Q: A methionine at the very tip of the target chain sits beside a mostly helical site. What are we starting with?

A: The target is a DUF4404 domain-containing protein from Roseimaritima, possibly just one domain of it: MTNERLNALLTALHAELESAETLDEQQAAQLKQTLDELKEKLPEEEAESGLVSRLRESAQQFEETHPQLTHTIGSLADALAQIGI

The binder is an antibody Fv, numbered sequentially along each chain: VH: QVQLPESGPRLVKPSETLSLTCSVSGESISNSSFGWTWIRQHPGKGLEWIGNIYSDGSTNYSPSLKTRLTISIDTSKNQFYLRLNSATAADTAVYYCARDVLLELEGGVTVPDIDVWGQGTTVTVSS VL: DIVMTQSPLSLPVTPGEPASISCRSSQSLRFSRLLSLLDWYLQKPGQSPQLLIYLGSFQDSGVPDRFSGSGSGTYFTLKISRVEAEDVGVYYCMQSRQLPLTFGQGTKVEIK

Predicted complex (target, then binder):
């Protein structure tokens, strides 16, 4: 997977986060922080494996209430795992 | 600056084997982020996906061509190949090699986008 | 196989004006709200195809901002906000949801 495809997933996830209604404010802020860290660190290949774990945790938090958001988070986590992050 | 020149005979007789080589430069064919694809464009028609190969040797073939089709890879030469047995006039086309980009999505969905194309080579199947 | 149907098949344009090409799929290509398993390609005269838009709406590197992709489900649109002479050629949509990969018939864009 290329960085361009990873950035596309990040963009799609950010858009889903902005448009989602009834999100827990703390959970949304935690997810947004994780996405911002990924966006900053990914170009320099400094992203940490802890970021994948944080994404999977966020997916679990939204699994029952926001299945589309969960789906996109899971895809990003899988993509990062495939490149060894 | 990935380049994918195609090479091979431009004229093939009916019933013979159509054989093409794609020589990859600017990228390692062993990079697991990519797959290596053949696509053809028939005269007066659109584009047809033929199949692809990954660096581990696994292949996917178009069902309409599968019984005649072999795609192979040689990582030491940074090349991959197309062989299409029992050629007929219907196989006359411009043949492209291409790079596909793998995106593995949750649920096991793999999204192969074609991001780089070769320049194409015309193959005519005729007596 | 997923059937991809483009409209129009021929599109004469005047430089400076907008252009729009549609693509319909026989099955849903939606992955998520912003991600569709559909690409757009341009084949300029005498050249091989080049990627313009991937995952429904994302521009490939170096593609001018005047190109945009939209749509979801089974209906997709490529728009050129202001056509330039260099935009002539044949445009193809392609689905990447399942193998075999399949393309639309092409839309030939040419200057009036």
């Amino acid at each position: 997977m290329t960085n361009e495809r990873l950035n596309a997933l990040l963009t799609a996830l950010h858009a889903e986060l902005e448009s989602a209604e009834t999100l827990d404010e703390q959970q949304a802020a935690q997810l947004k922080q994780t996405l911002d860290e990924l966006k900053e660190k990914l170009p320099e290949e400094e992203a940490e494996s802890g970021l994948v774990s944080r994404l999977r945790e966020s997916a679990q938090q939204f699994e029952e209430t926001h299945p589309q958001l969960t789906h996109t988070i899971g895809s990003l986590a899988d993509a990062l795992a495939q490149i060894g992050i | 600056q990935v380049q994918l020149p195609e090479s091979g005979p431009r004229l093939v007789k009916p019933s013979e084997t159509l054989s093409l080589t794609c020589s990859v430069s600017g990228e390692s064919i062993s990079n697991s982020s990519f797959g290596w694809t053949w696509i053809r464009q028939h005269p007066g028609k659109g584009l047809e996906w033929i199949g692809n190969i990954y660096s581990d040797g696994s292949t996917n073939y178009s069902p309409s061509l599968k019984t005649r089709l072999t795609i192979s890879i040689d990582t030491s030469k940074n090349q991959f190949y197309l062989r299409l047995n029992s050629a007929t006039a219907a196989d006359t086309a411009v043949y492209y090699c291409a790079r596909d980009v793998l995106l593995e999505l949750e649920g096991g969905v793999t999204v192969p986008d074609i991001d780089v194309w070769g320049q194409g080579t015309t193959v005519t199947v005729s007596s | 196989d997923i059937v991809m149907t483009q409209s129009p098949l021929s599109l004469p344009v005047t430089p400076g004006e907008p252009a729009s090409i549609s693509c319909r799929s026989s099955q849903s290509l939606r992955f998520s709200r912003l991600l569709s398993l559909l690409d757009w390609y341009l084949q300029k005269p005498g050249q091989s195809p080049q990627l313009l838009i991937y995952l429904g709406s994302f521009q490939d590197s170096g593609v001018p901002d005047r190109f945009s992709g939209s749509g979801s489900g089974t209906y997709f649109t490529l728009k050129i906000s202001r056509v330039e002479a260099e935009d002539v050629g044949v445009y193809y949509c392609m689905q990447s949801r399942q193998l075999p990969l399949t393309f639309g018939q092409g839309t030939k864009v040419e200057i009036k």

Every structure and binding effect here is computed, not measured.

Q: Does heavy-chain Leu105→Gly/Asp113→Leu with light-chain Ser32→Thr/Asp60→Asn weaken binding?

A: Yes, it is predicted to. Neither the starting design nor this variant docks convincingly, so contacts cannot say why.

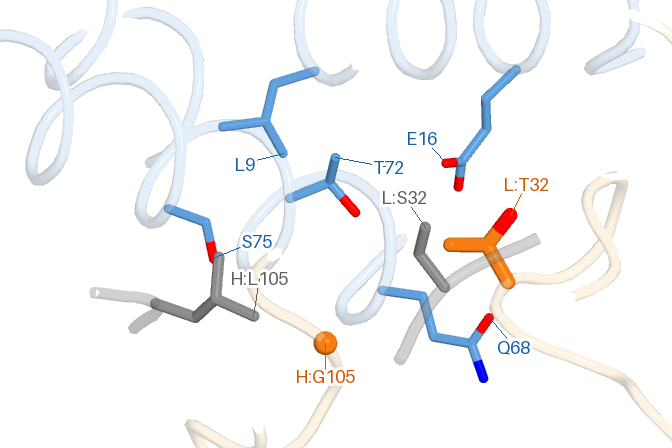
Light-chain Ser32→Thr and heavy-chain Leu105→Gly with target Gln68, Thr72 and Ser75; old side chains are gray, new ones orange and target residues blue. Here and below, any dashes link polar atoms that lie close in one sampled model; the description keeps to bonds found in a majority of the models.

Q: Assess whether heavy-chain Val101→Gln with light-chain Arg33→Asn damages binding.

A: It does; predicted binding suffers. Both CDR positions become neutral amides, but there is still no reliable pose to interpret.

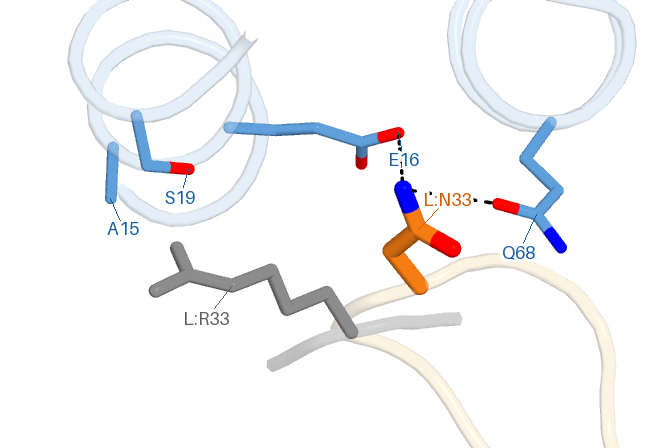
Light-chain Arg33→Asn with target Ala15, Glu16 and Ser19.

Q: So if I introduce light-chain Tyr54→Glu/Leu55→Arg, does binding go down?

A: Yes, the prediction drops. Charges replace two largely hydrophobic side chains where the framework meets CDR-L2. Placement stays uncertain, and the starting design remains the running best.

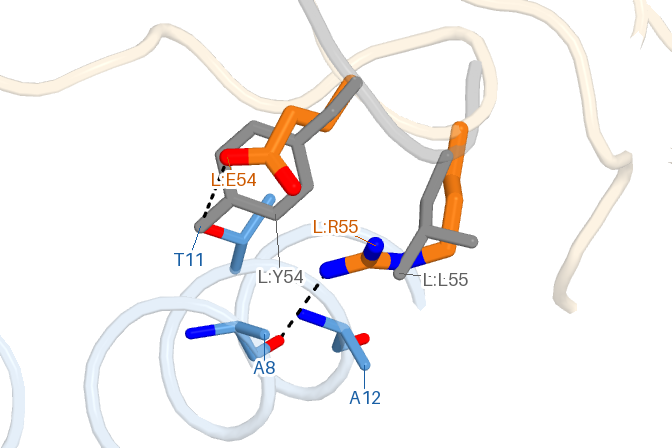
Light-chain Tyr54→Glu/Leu55→Arg with target Ala8, Thr11 and Ala12, the old binder laid onto the new pose.

Q: Does heavy-chain Leu102→Tyr make this a weaker binder?

A: No, a stronger one in the model, and it becomes the running best. A credible pose appears, although this CDR-H3 tyrosine only grazes target Met1. It may help by shaping the loop.

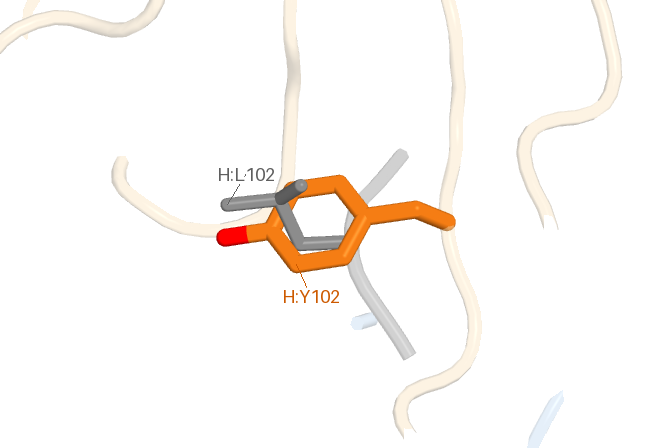
Heavy-chain Leu102→Tyr, with no target residue close enough to draw.

Q: Assess whether heavy-chain Leu103→Phe with light-chain Leu34→Asn damages binding.

A: It does; predicted binding suffers badly, and the pose becomes unreliable. Heavy-chain Leu103 rests against target Met1, and light-chain Leu34 against target Thr11, Ala12 and Ala15. Added bulk or added polarity could spoil these largely nonpolar contacts.

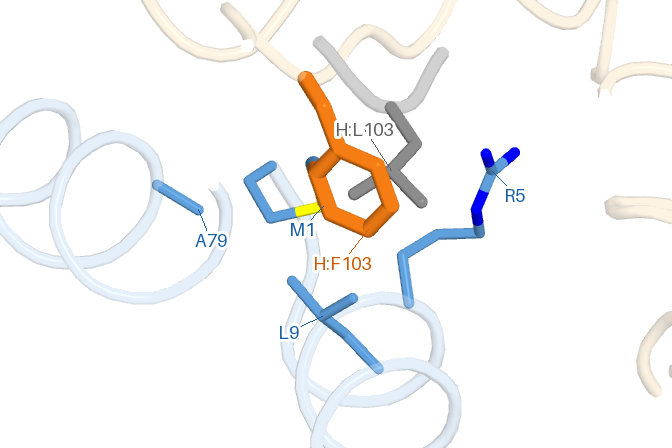
Heavy-chain Leu103→Phe with target Met1, Arg5, Leu9 and Ala79.

Q: If I introduce heavy-chain Ser33→Lys/Glu106→Phe with light-chain Phe31→Leu, does binding go down?

A: Yes, the prediction drops, with no dependable pose. All three original residues touch the target: Ser33 hydrogen-bonds to its Met1 backbone, Glu106 lies along its His71, Gly74 and Ser75, and Phe31 leans on its His71. Any of these mutations could be responsible.

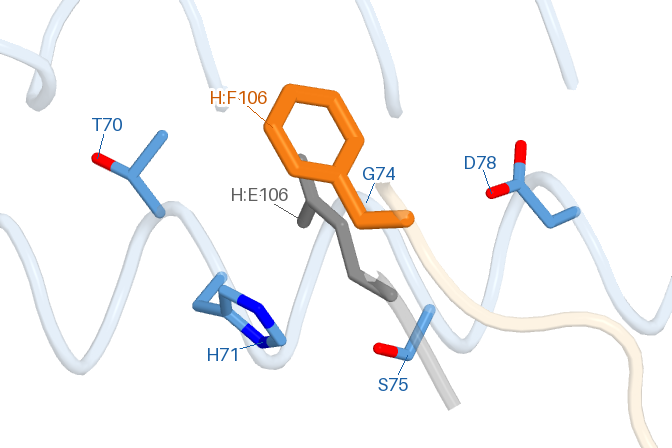
Heavy-chain Glu106→Phe with target His71, Gly74, Ser75 and Asp78.

Q: Does heavy-chain Glu106→Gly with light-chain Arg33→Ile/Leu34→Ala weaken binding?

A: No, predicted binding is about unchanged, and the running best stays. Heavy-chain Gly106 gives up most of the glutamate's contact. Light-chain Ile33 trades a hydrogen bond to target Ser19 for packing on target Ala15 and Glu16, while light-chain Ala34 retains only target Ala12. Gains and losses may cancel.

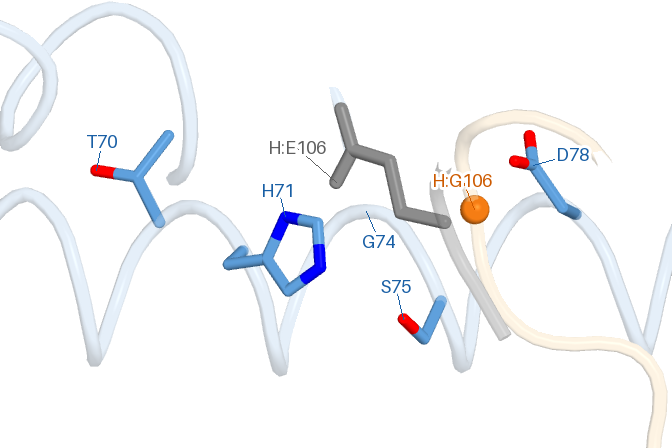
Heavy-chain Glu106→Gly with target His71, Ser75 and Asp78.

Q: Assess whether heavy-chain Leu103→Met/Asp113→Lys with light-chain Leu34→Ile damages binding.

A: It does; predicted binding falls sharply, and no clear pose survives. Heavy-chain Asp113 forms a salt bridge with target Arg5, which lysine would be expected to repel. Both leucines also pack against the target, so the blame may be shared.

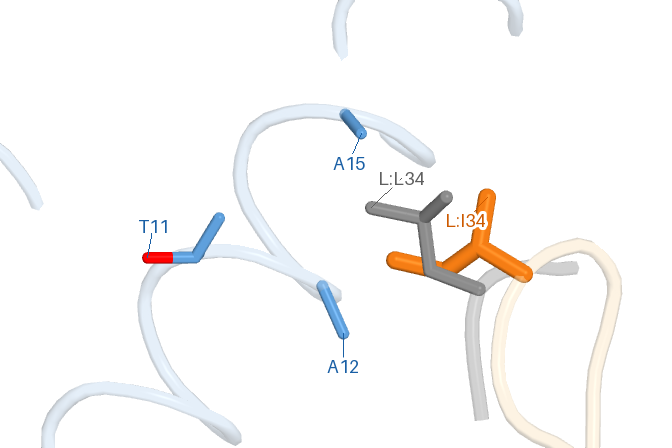
Light-chain Leu34→Ile with target Thr11, Ala12 and Ala15, the variant laid onto the earlier pose.

Q: So if I introduce heavy-chain Glu104→Gln with light-chain Arg33→Ile, does binding go down?

A: No, the prediction goes up, giving a new running best. Heavy-chain Glu104 only brushes the target, whereas glutamine, which can donate as well as accept hydrogen bonds, bonds to and packs against target Gln82. Light-chain Ile33 leaves target Ser19 for Glu16. Neither mutation appears alone, so the credit is joint.

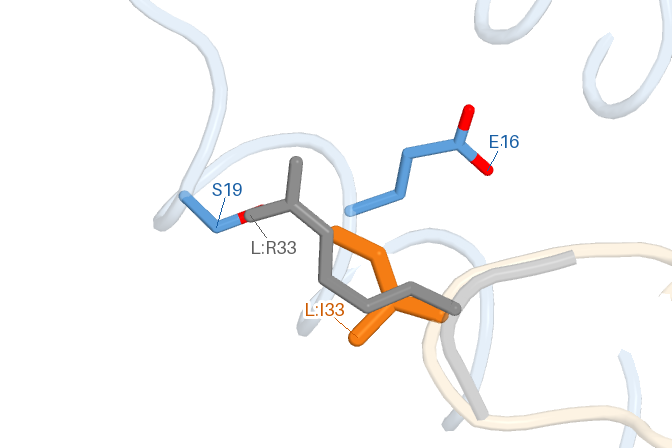
Light-chain Arg33→Ile with target Glu16 and Ser19.

Q: Does light-chain Ser32→Ile make this a weaker binder?

A: Yes, much weaker by prediction, with no trustworthy pose. The CDR-L1 serine lightly touches target Ala12, Glu16, Gln68 and Thr72. That space is probably too tight for a bulky, branched side chain.

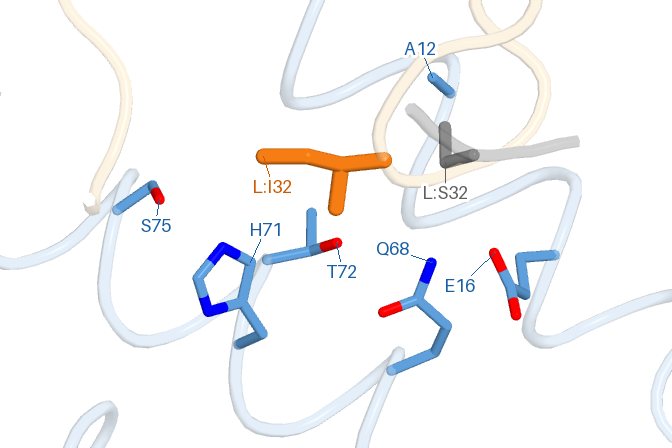
Light-chain Ser32→Ile with target Ala12, Glu16, Gln68 and Thr72.

Q: Assess whether heavy-chain Asp113→Asn with light-chain Tyr54→Thr/Phe58→Tyr damages binding.

A: It does; predicted binding suffers greatly, and docking turns uncertain. Heavy-chain Asn113 cannot keep the salt bridge to target Arg5. Light-chain Tyr54 hydrogen-bonds to target Glu4 and covers Arg5, a reach threonine lacks. Light-chain Phe58, lying on target Ala8 and Thr11, gains a hydroxyl. The three effects cannot be separated.

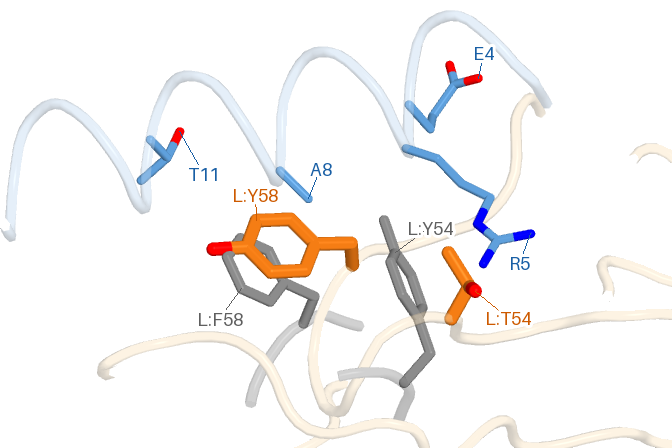
Light-chain Tyr54→Thr/Phe58→Tyr with target Glu4, Arg5, Ala8 and Thr11.

Q: If I introduce heavy-chain Pro112→Ile with light-chain Phe31→Tyr/Ser32→Ala/Asp60→Leu, does binding go down?

A: No, the prediction rises, and all four join the running best. On the light chain, Tyr31 adds a hydrogen bond to target Ser75, and the small Ala32 settles against target Gln68. Leu60 removes a negative charge beside target Glu4, plausibly easing repulsion, and Tyr54 gains a bond to that residue's backbone. Heavy-chain position 112 makes no lasting contact before or after.

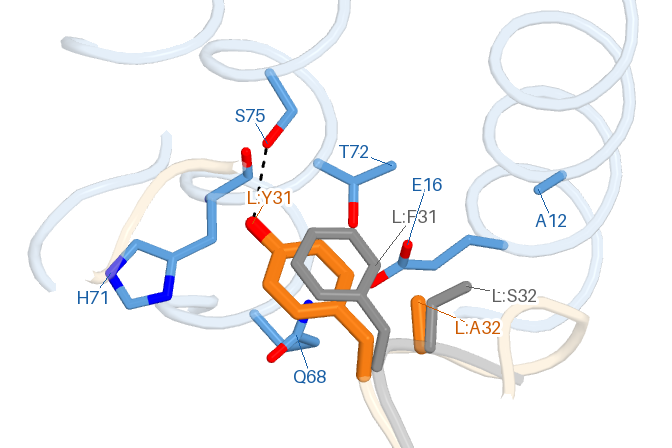
Light-chain Phe31→Tyr/Ser32→Ala with target Gln68, His71, Thr72 and Ser75.

Q: Does heavy-chain Leu105→Arg/Glu106→Lys/Thr110→Ile weaken binding?

A: No, predicted binding is far stronger, making this the running best. Where Leu105 simply packs on target Ser75, arginine also hydrogen-bonds to it and forms a salt bridge with target Asp78. Lys106 hardly touches the target but removes a like charge near that aspartate. Charge matching is a likely explanation, since Ile110 makes no steady contact.

Heavy-chain Ser32 and Tyr102 also gain backbone hydrogen bonds to target Gln82, and Tyr102 another to target Met1. Light-chain Tyr31 loses its bond to target Gln68.

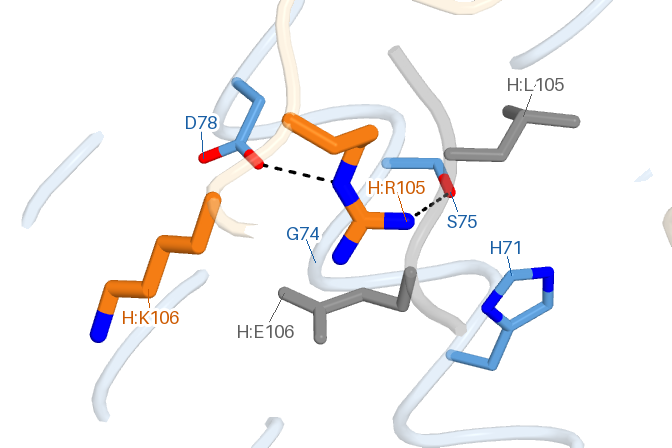
Heavy-chain Leu105→Arg/Glu106→Lys with target Ser75 and Asp78, the old binder laid onto the new pose.

Q: Assess whether heavy-chain Arg105→Pro with light-chain Arg30→Ser/Ser61→Arg damages binding.

A: It does; predicted binding suffers severely. Proline forfeits the hydrogen bond to target Ser75 and the salt bridge to Asp78, and may distort CDR-H3. That is the likeliest cause, since light-chain position 30 loses only a glancing contact and light-chain position 61 keeps its backbone bond to target Glu4.

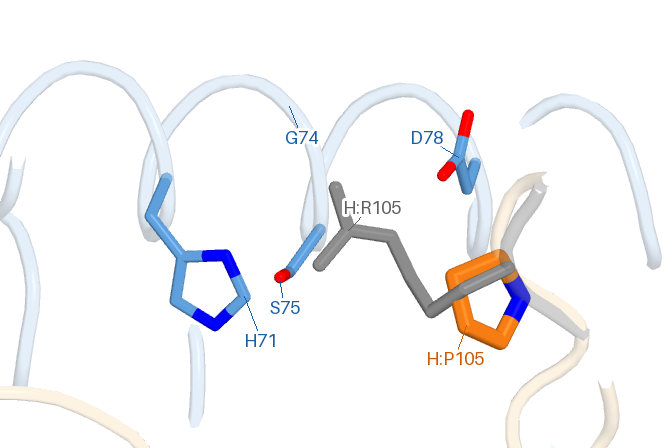
Heavy-chain Arg105→Pro with target Ser75 and Asp78.

Q: So if I introduce light-chain Leu35→Phe/Leu60→Met, does binding go down?

A: Yes, the prediction drops steeply. Light-chain position 35 moves from target Ala12 to Leu9 and Thr72, while position 60 stays marginal. Heavy-chain packing is lost at target Ser75 and Arg5, suggesting that the larger ring shifts the whole fit despite some new light-chain contacts.

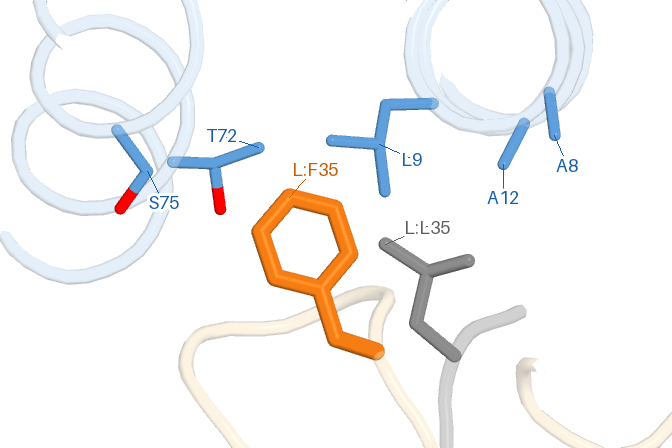
Light-chain Leu35→Phe with target Leu9, Ala12 and Thr72.

Q: Does heavy-chain Leu103→Ser/Lys106→Arg/Ile112→Val with light-chain Leu35→Pro weaken binding?

A: Yes, it is predicted to be far weaker. Heavy-chain Leu103 nestles among target Met1, Ser75, Asp78 and Ala79, a space serine hardly fills. Heavy-chain Arg105, though unchanged, loses its hydrogen bond and salt bridge, perhaps because the loop lacks support. Heavy-chain Val112 and light-chain Pro35 still pack against the target, while heavy-chain Arg106 stays clear of it.

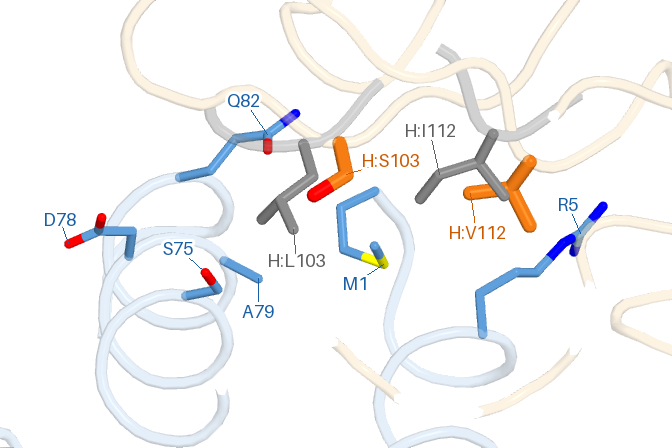
Heavy-chain Leu103→Ser/Ile112→Val with target Met1, Arg5, Ser75, Asp78 and Ala79.

Q: Assess whether light-chain Leu60→Lys/Ser61→Arg damages binding.

A: It doesn't; predicted binding is roughly stable, and the running best stays. Lys60 gains a salt bridge with target Glu4 but sits near the positive target Arg5, which may offset it. Position 61 bonds to target Glu4 through its backbone with either side chain.

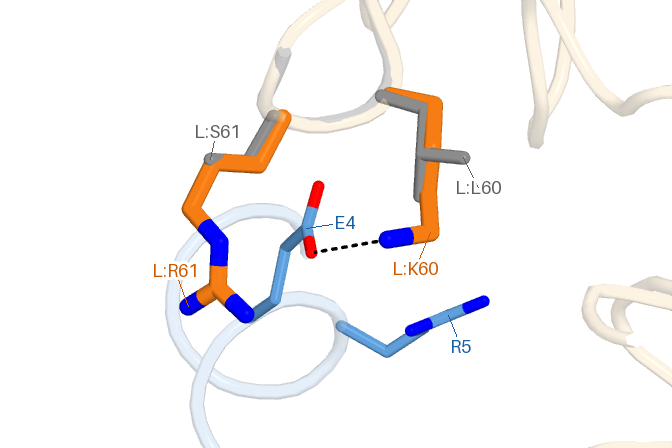
Light-chain Leu60→Lys/Ser61→Arg with target Glu4 and Arg5.

Q: Which design comes out best overall?

A: The one carrying heavy-chain Leu102→Tyr/Glu104→Gln/Leu105→Arg/Glu106→Lys/Thr110→Ile/Pro112→Ile and light-chain Phe31→Tyr/Ser32→Ala/Arg33→Ile/Asp60→Leu. It has a confident modelled interface and is predicted to bind far better than the start: VH: QVQLPESGPRLVKPSETLSLTCSVSGESISNSSFGWTWIRQHPGKGLEWIGNIYSDGSTNYSPSLKTRLTISIDTSKNQFYLRLNSATAADTAVYYCARDVYLQRKGGVIVIDIDVWGQGTTVTVSS VL: DIVMTQSPLSLPVTPGEPASISCRSSQSLRYAILLSLLDWYLQKPGQSPQLLIYLGSFQLSGVPDRFSGSGSGTYFTLKISRVEAEDVGVYYCMQSRQLPLTFGQGTKVEIK

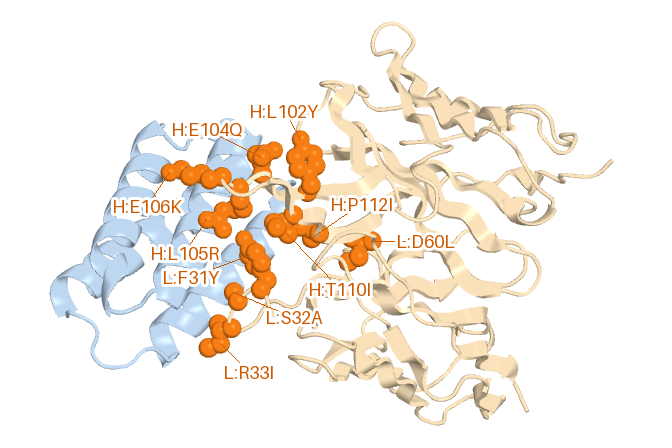
The final complex, target pale blue and binder pale orange, with side chains that differ from the start as orange spheres.

Q: What does this target want from a binder?

A: The predictions favor matched charges on the heavy chain: Arg105 facing target Asp78, and Asp113 and Asp115 facing target Arg5. They favor heavy-chain Leu103 packed between target Met1 and Ala79, with heavy-chain Ser33, Tyr102 and Gln104 holding target Met1 and Gln82, largely through backbone hydrogen bonds.

On the light chain, they favor Tyr31 against target His71 and Ser75, a small residue at 32, and aliphatic side chains at 33 to 35 along target Ala12, Ala15 and Glu16. Aromatic light-chain Tyr54 and Phe58 cover the helix from target Glu4 to Thr11.

They disfavor bulk at light-chain 32 most directly. From combined mutations, and so less certainly, they also disfavor acids near target Glu4 or Asp78, replacing heavy-chain Leu103, Arg105 or Asp113, and phenylalanine or proline at light-chain 35.